# Mutating an antibody Fv against a HicA family toxin

The target is a bacterial type II toxin-antitoxin system HicA family toxin: MPLKPLPYREVKRRLEAAGFGEVSQKGSHVKFAKSTDEGTRTAIVPRHREITIGTLGSILRQAGISVEEFEGL

The starting binder is an antibody Fv: VH: QVQLVQSGAEVKKPGASVKVSCKASGYTITDFPTHWVRQAPGQGLEWMGYIVAAQGYTEYNQKFKDRVTMTRDTSTSTVYMELSSLRSEDTAVYYCARQSENPAKSHYWGQGTLVTVSS VL: DVVMTQSPLSLPVTLGQPASISCRSSQSLVNNNGSNNLHWFQQRPGQSPRRLIYKASKRLSGVPDRFSGSGSGTDFTLKISRVEAEDVGVYYCSQSLDWLFTFGGGTKVEIK

Predicted starting complex, target first:
Amino acid sequence: MPLKPLPYREVKRRLEAAGFGEVSQKGSHVKFAKSTDEGTRTAIVPRHREITIGTLGSILRQAGISVEEFEGL
Amino acid sequence: QVQLVQSGAEVKKPGASVKVSCKASGYTITDFPTHWVRQAPGQGLEWMGYIVAAQGYTEYNQKFKDRVTMTRDTSTSTVYMELSSLRSEDTAVYYCARQSENPAKSHYWGQGTLVTVSS
Amino acid sequence: DVVMTQSPLSLPVTLGQPASISCRSSQSLVNNNGSNNLHWFQQRPGQSPRRLIYKASKRLSGVPDRFSGSGSGTDFTLKISRVEAEDVGVYYCSQSLDWLFTFGGGTKVEIK
């Protein structure tokens, strides 16, 4: 399933469904984190009406979430 | 192989600025934060901040907040750290570093860049 | 900001004897799942730092079992059960809670 652009609220919802929580905000960027057995995973998500495919791809790699996992959330 | 290669040593006068580069290979710099850590002669390691290259997002140690700027150029896989209003106590080796995605592995460090600030 | 305080700053040790290094953080390093985001690094002369211990007590692969870490919350200890010549260097504690790196001032271990 290919990624598509998504609004901030949807990206937040899916990250939260994957066990991430909001840690802090700096300007228009929100830091999300999840503690795992391998360590802490962190992703930086811009609060935009539309998060581009490129940015979303980077967010997923930061979070350690595959596209397949993300699309199932 | 993950590799971080930094720009060469620099000599600066007080009040000047320095910009150190860190070129990454073996991975995509938008996938991991890049940290900057310095070590003054005979002193311990001092964390300066990090940049998340994809978003350009930065967090800085409060000590440096007003003088440090971290930037990136994703097309050349390079991050930069600029320190302004240099003082003699800013003489140090400056390292870029990337955390391993697995906490059971060591971090990846650049070779270090000596910045000497002298009158 | 989190402040990491190490003691002692200098630790001369007789070869084959134990060494103990303390680290205190100004804030608890316990994360949501109960683990401690405290690491120990070794910097041998002329080398970049390498991590020895992660999550306060877990050794990285290839680190001799004479190295052990303990502690929780704000107080942590690195021990070397029998110091060897190759253990000379500076040891740092560091926290990496949520991507942040804050190092202690370092403890220089040397053979007397």
């Amino acid at each position: 399933m290919p990624l598509k652009p998504l609004p901030y609220r949807e990206v937040k919802r899916r990250l939260e469904a994957a066990g991430f929580g909001e840690v802090s905000q700096k300007g228009s960027h929100v830091k999300f984190a999840k503690s795992t057995d391998e360590g802490t995973r962190t992703a930086i998500v811009p609060r935009h009406r539309e998060i581009t495919i490129g940015t979303l791809g980077s967010i997923l790699r930061q979070a350690g979430i595959s596209v397949e996992e993300f699309e199932g959330l | 192989q993950v590799q971080l290669v930094q720009s060469g040593a620099e000599v600066k006068k007080p009040g000047a600025s320095v910009k150190v580069s860190c070129k990454a290979s073996g991975y995509t710099i938008t996938d991991f934060p890049t940290h900057w850590v310095r070590q003054a002669p005979g002193q311990g390691l001092e964390w300066m901040g990090y940049i998340v290259a994809a978003q350009g997002y930065t967090e800085y140690n409060q000590k440096f907040k007003d003088r440090v700027t971290m930037t990136r150029d994703t097309s050349t896989s390079t991050v930069y750290m600029e320190l302004s209003s240099l003082r003699s106590e800013d003489t140090a080796v400056y390292y870029c570093a990337r955390q391993s995605e697995n906490p059971a592995k060591s971090h990846y460090w650049g070779q270090g860049t000596l910045v000497t600030v002298s009158s | 900001d989190v402040v990491m305080t190490q003691s002692p700053l200098s630790l001369p040790v007789t070869l084959g004897q134990p060494a103990s290094i303390s680290c205190r953080s100004s804030q608890s390093l316990v994360n949501n799942n109960g683990s401690n985001n405290l690491h120990w690094f070794q910097q041998r002369p002329g080398q970049s730092p390498r991590r020895l211990i992660y999550k306060a007590s877990k050794r990285l692969s290839g680190v001799p079992d004479r190295f052990s870490g303990s502690g929780s919350g704000t107080d942590f200890t690195l021990k070397i059960s029998r110091v060897e010549a190759e253990d000379v260097g500076v040891y740092y504690c560091s926290q990496s809670l949520d991507w942040l790196f804050t190092f202690g001032g370092g403890t220089k271990v040397e053979i007397k």

The site spans target strands carrying Lys26, His29, Lys31, Thr42 and Ile44, a loop from Thr36 to Gly39, and a helix bearing Arg61 and Gln62. Numbering is sequential along each chain, with binder residues marked heavy or light. All structures and effects on binding are computational predictions of the interface, not measurements. Each trial mutates the incumbent, the best design so far.

## 1. Heavy Y57L

Heavy Y57L underperforms the starting design in silico by a wide margin. Heavy Tyr57, in CDR-H2, packs against target Lys26, His29 and Ile44, whereas the leucine variant has no reliable pose. Leucine probably cannot replace the ring's broad surface.

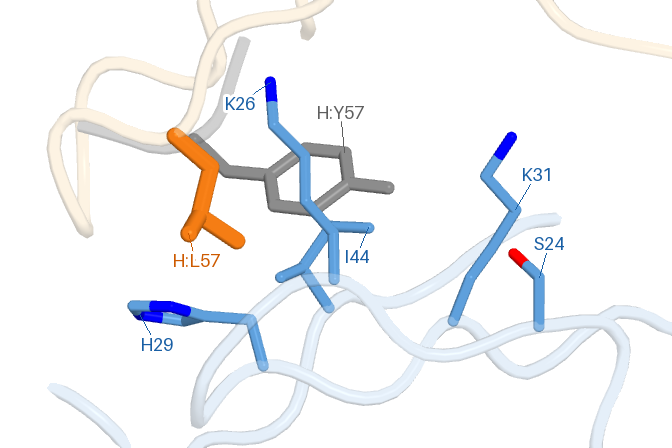
Heavy Y57L near target Lys26, His29 and Ile44, with the old side chain gray, the new orange and the target blue. The close-ups each come from a single predicted structure, whose polar contacts are dashed; the text goes by what most predictions agree on, which may be fewer bonds.

## 2. Heavy D31S/Y50R/P103A, light K55G

These mutations leave the prediction about level, and the incumbent stays. Heavy Ser31 replaces a salt bridge to target Arg61 with hydrogen bonds, and heavy Ala103 keeps proline's contact with target Glu38. Heavy Arg50 brings like charge near target Lys31, while light Gly55 loses hydrogen bonds to the target loop's backbone. Gains and losses may cancel.

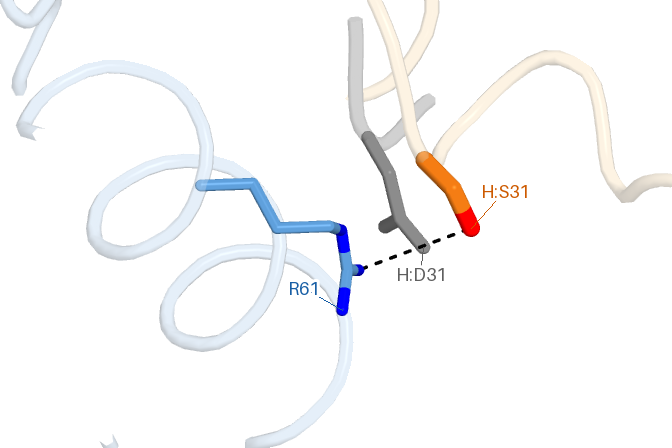
Heavy D31S beside target Arg61.

## 3. Heavy E101D, light N31F/D98N/W99L

This set roughly matches the incumbent in silico and is not kept. Heavy Asp101 forms a salt bridge with target Arg41. Light Phe31 packs against target Ser35, light Leu99 meets target Thr42, and light Asn98 contacts target Val23 and hydrogen-bonds through its backbone to target Lys31. The original residues contributed little contact, so the tie is unexplained.

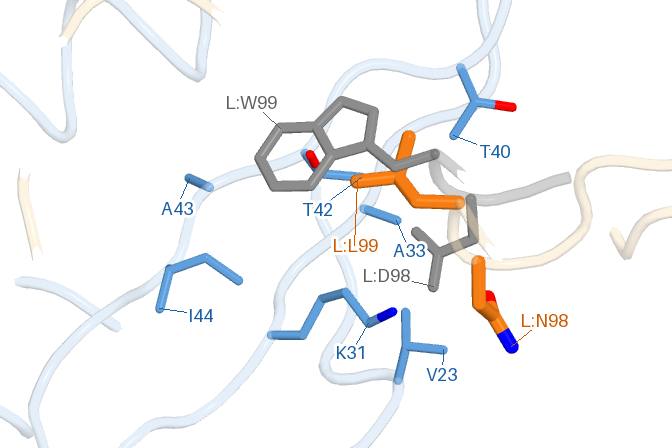
Light D98N/W99L near target Val23, Lys31 and Thr42.

## 4. Heavy Y57A

With heavy Y57A, the design severely underperforms in silico. Alanine removes the ring that covers target Lys26, His29 and Ile44, and no dependable pose remains. Together with leucine, this suggests a need for tyrosine's size or shape.

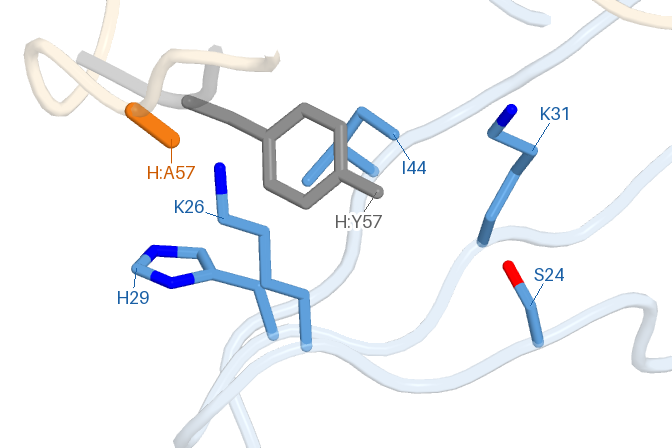
Heavy Y57A near target Lys26, His29 and Ile44.

## 5. Heavy A54N

Heavy A54N also underperforms sharply in silico. The CDR-H2 alanine only grazes target Ser58 and Gln62, yet asparagine leaves the pose uncertain. There may be too little room beside the helix for a larger, polar group.

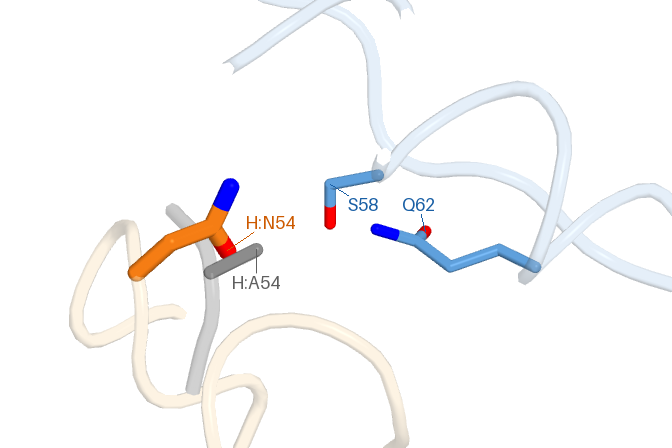
Heavy A54N beside target Ser58 and Gln62.

## 6. Heavy D31R/Y57I/N102R, light N33Q

The combination greatly underperforms in silico, with no credible pose. Heavy Tyr57 again loses its ring, and heavy Arg31 could repel target Arg61. Heavy Asn102 and light Asn33 had little or no contact to lose. No single cause is isolated.

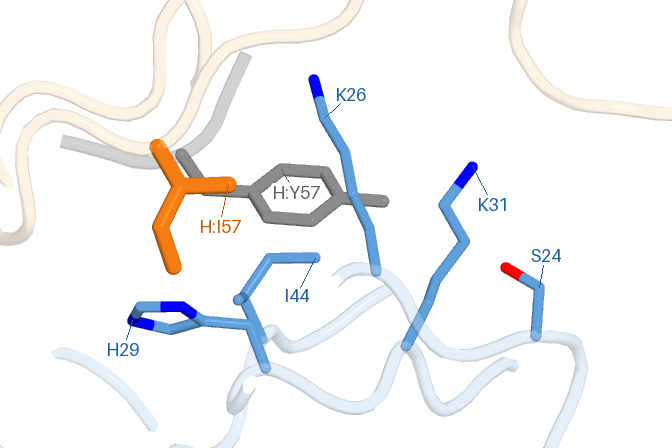
Heavy Y57I near target Lys26, His29 and Ile44.

## 7. Heavy Q55M

Heavy Q55M outperforms in silico and becomes the incumbent. Glutamine hydrogen-bonded to target Gln62 and the Ile44 backbone. Methionine gives up those bonds, keeps the packing against target His29 and Ile44, and reaches target Pro46 and Thr55. The backbone of heavy Thr30 also gains a hydrogen bond to target Ser58. A flexible, nonpolar chain appears to suit this partly hydrophobic patch between strand and helix.

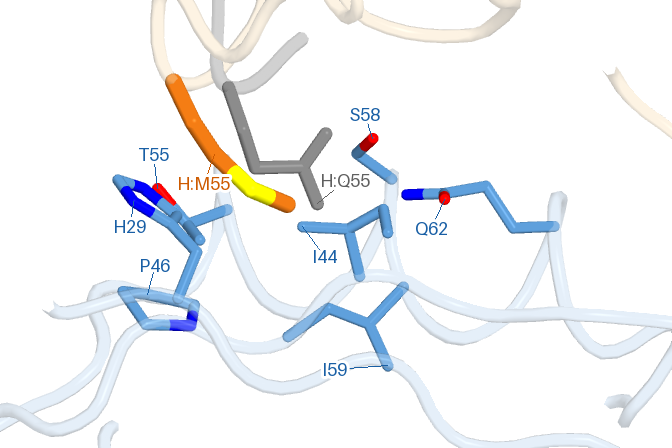
Heavy Q55M among target His29, Ile44, Pro46, Thr55 and Gln62.

## 8. Heavy F32H/E59S/E101F, light D98N

In silico, this variant underperforms drastically and its placement is unresolved. Heavy Ser59 cannot form glutamate's salt bridge with target Lys31, a plausible but unproven cause. Heavy Glu101 only brushed target Arg41, and heavy Phe32 and light Asp98 had no consistent contact.

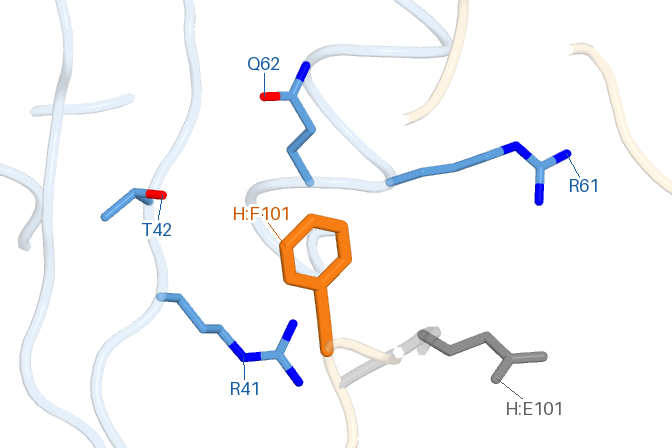
Heavy E101F near target Arg41.

## 9. Light Y54R

Light Y54R underperforms the incumbent in silico. This framework tyrosine barely reaches target Glu38; arginine packs against it but forms no salt bridge. Heavy Tyr50 gains a hydrogen bond to target Lys31, while light Lys55 loses one to the target Asp37 backbone and heavy Pro103 leaves target Gly39. Arginine may unsettle the fit around the loop.

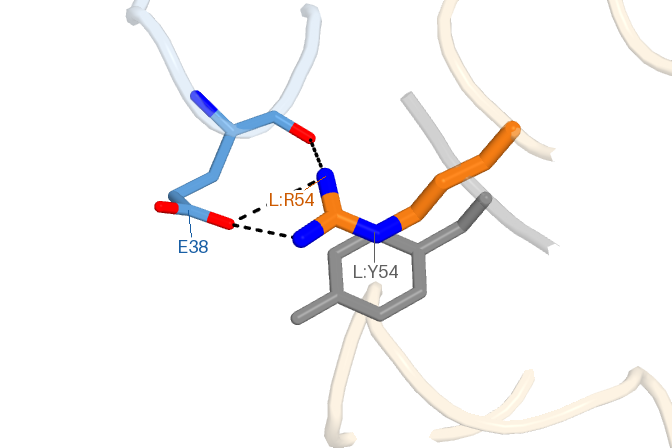
Light Y54R beside target Glu38.

## 10. Heavy D31W

Heavy D31W outperforms in silico and is carried forward. The CDR-H1 salt bridge to target Arg61 disappears, but tryptophan still packs against that arginine, now joined by heavy Phe32. Aromatic rings can stack on a guanidinium group, which may be worth more here than the ion pair.

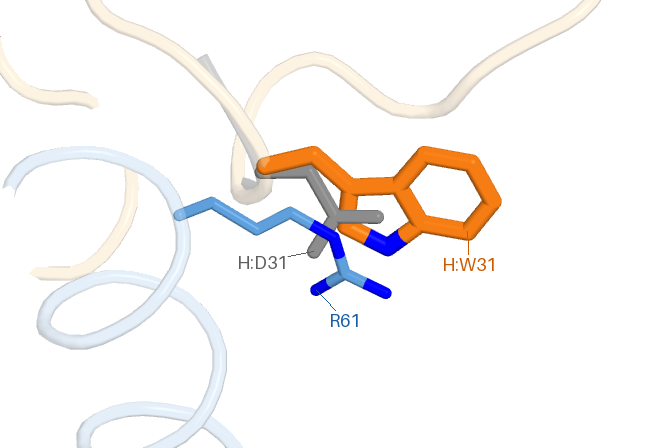
Heavy D31W beside target Arg61.

## 11. Heavy W31D/M55Q, light W99G

The resulting design underperforms in silico. The heavy reversions restore the original polar bonds to target Arg61, Ile44 and Gln62, but heavy Phe32 leaves the arginine. Light Gly99 gives up most of the packing that tryptophan has in the incumbent, against target Val23, Lys31, Ala33, Thr40 and Thr42. The pose shifts, and new hydrogen bonds elsewhere apparently fail to offset the lost packing.

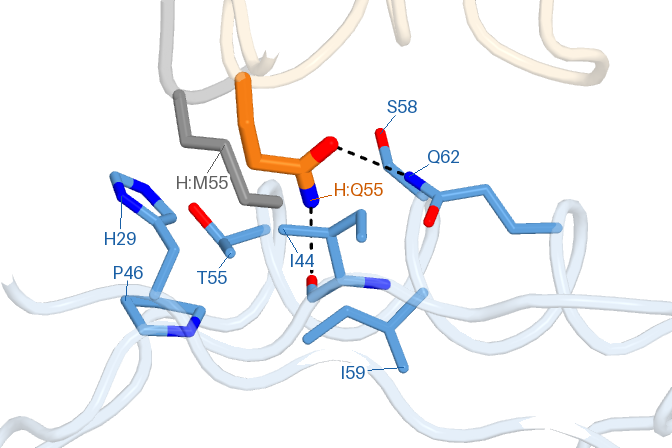
Heavy M55Q near target His29, Ile44, Pro46 and Gln62.

## 12. Light S35E

Light S35E underperforms in silico. The CDR-L1 serine packs against and hydrogen-bonds to target Asp37, whereas glutamate places a like charge beside it. Repulsion is the likely cost, and light Trp99 also loses contact with target Ala33 and Thr42.

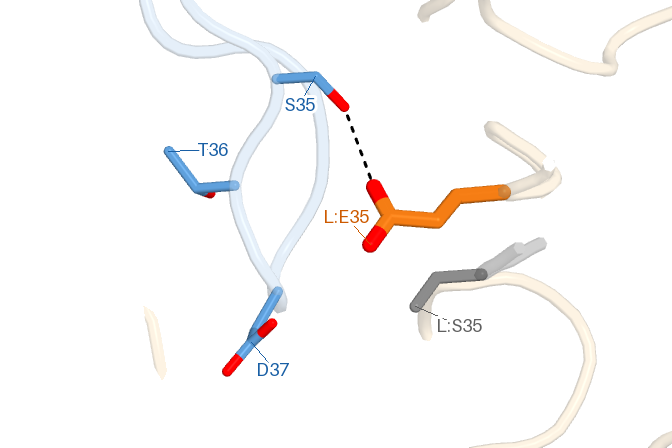
Light S35E beside target Asp37.

## 13. Heavy T58L/E59Y, light S96K/L97Q

These mutations underperform substantially in silico, leaving no trustworthy pose. Heavy Thr58 had a backbone hydrogen bond to target Lys26, and the light residues only skimmed target Thr40. As in trial 8, the heavy Glu59 salt bridge to target Lys31 is removed, although the other mutations could contribute.

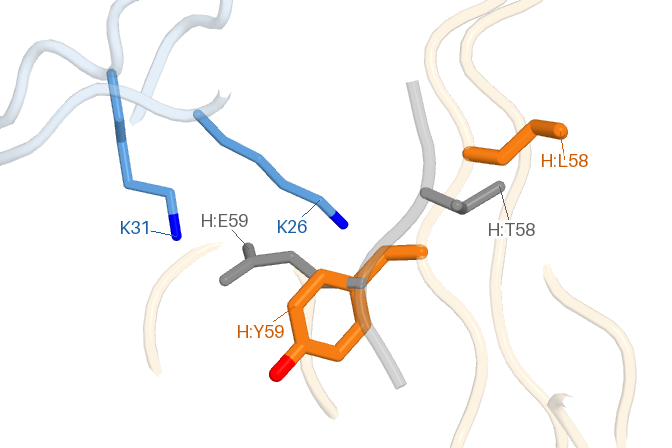
Heavy T58L/E59Y near target Lys26 and Lys31.

## 14. Light N37D/D98N/W99L

This variant outperforms in silico and replaces the incumbent. Light Asn37 packed against target Gly39; aspartate instead hydrogen-bonds to target Thr40. Light Asn98 adds a backbone hydrogen bond to target Lys31, and light Leu99 retains tryptophan's packing on target Thr40 and Thr42 while covering less. Light Asn33 and Lys55 gain contacts with the target Ser35 backbone and Gly39, respectively. D98N/W99L also featured in the tie of trial 3, but the different backgrounds prevent crediting N37D alone.

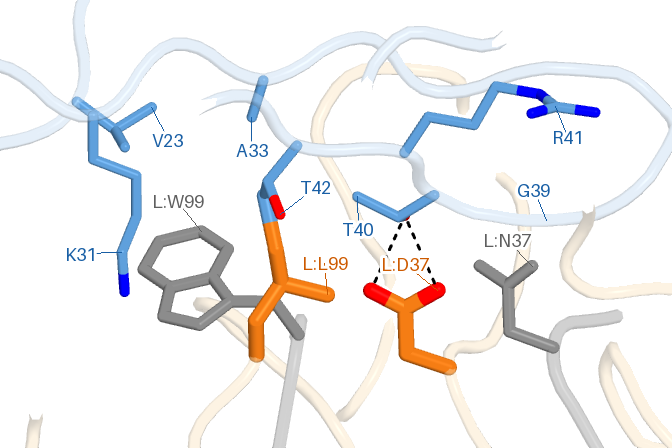
Light N37D/W99L near target Gly39, Thr40 and Thr42.

## 15. Heavy G56D/T58I, light L100I/F101W

Together these outperform the incumbent in silico and are retained. Heavy Ile58 loses the backbone hydrogen bond to target Lys26, light Ile100 remains marginal at target Lys31, and heavy Asp56 and light Trp101 make no lasting contact. Elsewhere, heavy Tyr50, Glu59 and Asn102 gain packing on target Ile44, Lys26 and Glu38, respectively, while heavy Met55, Tyr57 and Pro103 lose some. The benefit may be indirect; the contacts do not settle it.

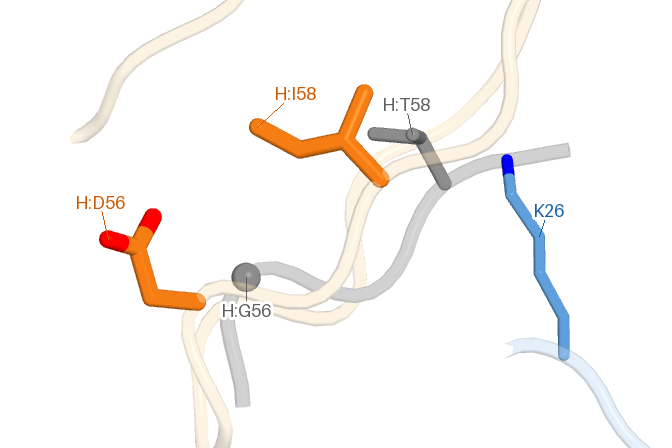
Heavy G56D/T58I near target Lys26.

## The resulting design

The overall best carries heavy D31W/Q55M/G56D/T58I and light N37D/D98N/W99L/L100I/F101W: VH: QVQLVQSGAEVKKPGASVKVSCKASGYTITWFPTHWVRQAPGQGLEWMGYIVAAMDYIEYNQKFKDRVTMTRDTSTSTVYMELSSLRSEDTAVYYCARQSENPAKSHYWGQGTLVTVSS VL: DVVMTQSPLSLPVTLGQPASISCRSSQSLVNNNGSNDLHWFQQRPGQSPRRLIYKASKRLSGVPDRFSGSGSGTDFTLKISRVEAEDVGVYYCSQSLNLIWTFGGGTKVEIK

It far outperforms the starting design in silico, with a confidently predicted interface.

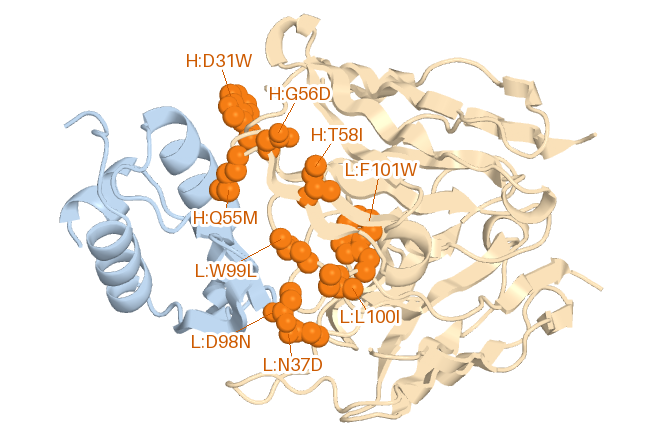
The final complex, target pale blue and binder pale orange, with mutated side chains as orange spheres.

## What the target asks of a binder

The predictions favor tyrosine at heavy 57 against target His29 and Ile44, methionine at heavy 55 between target Ile44, Pro46 and the helix, and tryptophan at heavy 31 on target Arg61. Less directly, they support glutamate at heavy 59 opposite target Lys31, a hydrogen-bond acceptor at light 37 for target Thr40, and a hydrophobic side chain at light 99 over target Thr42. Heavy Pro103 and light Tyr54 and Lys55 hold the acidic target loop in the final model.

They disfavor small or aliphatic replacements for heavy Tyr57, asparagine in place of heavy Ala54, arginine at light 54, and negative charge at light 35 beside target Asp37. At heavy 31 and 55, close packing is predicted to serve better than the original polar bonds.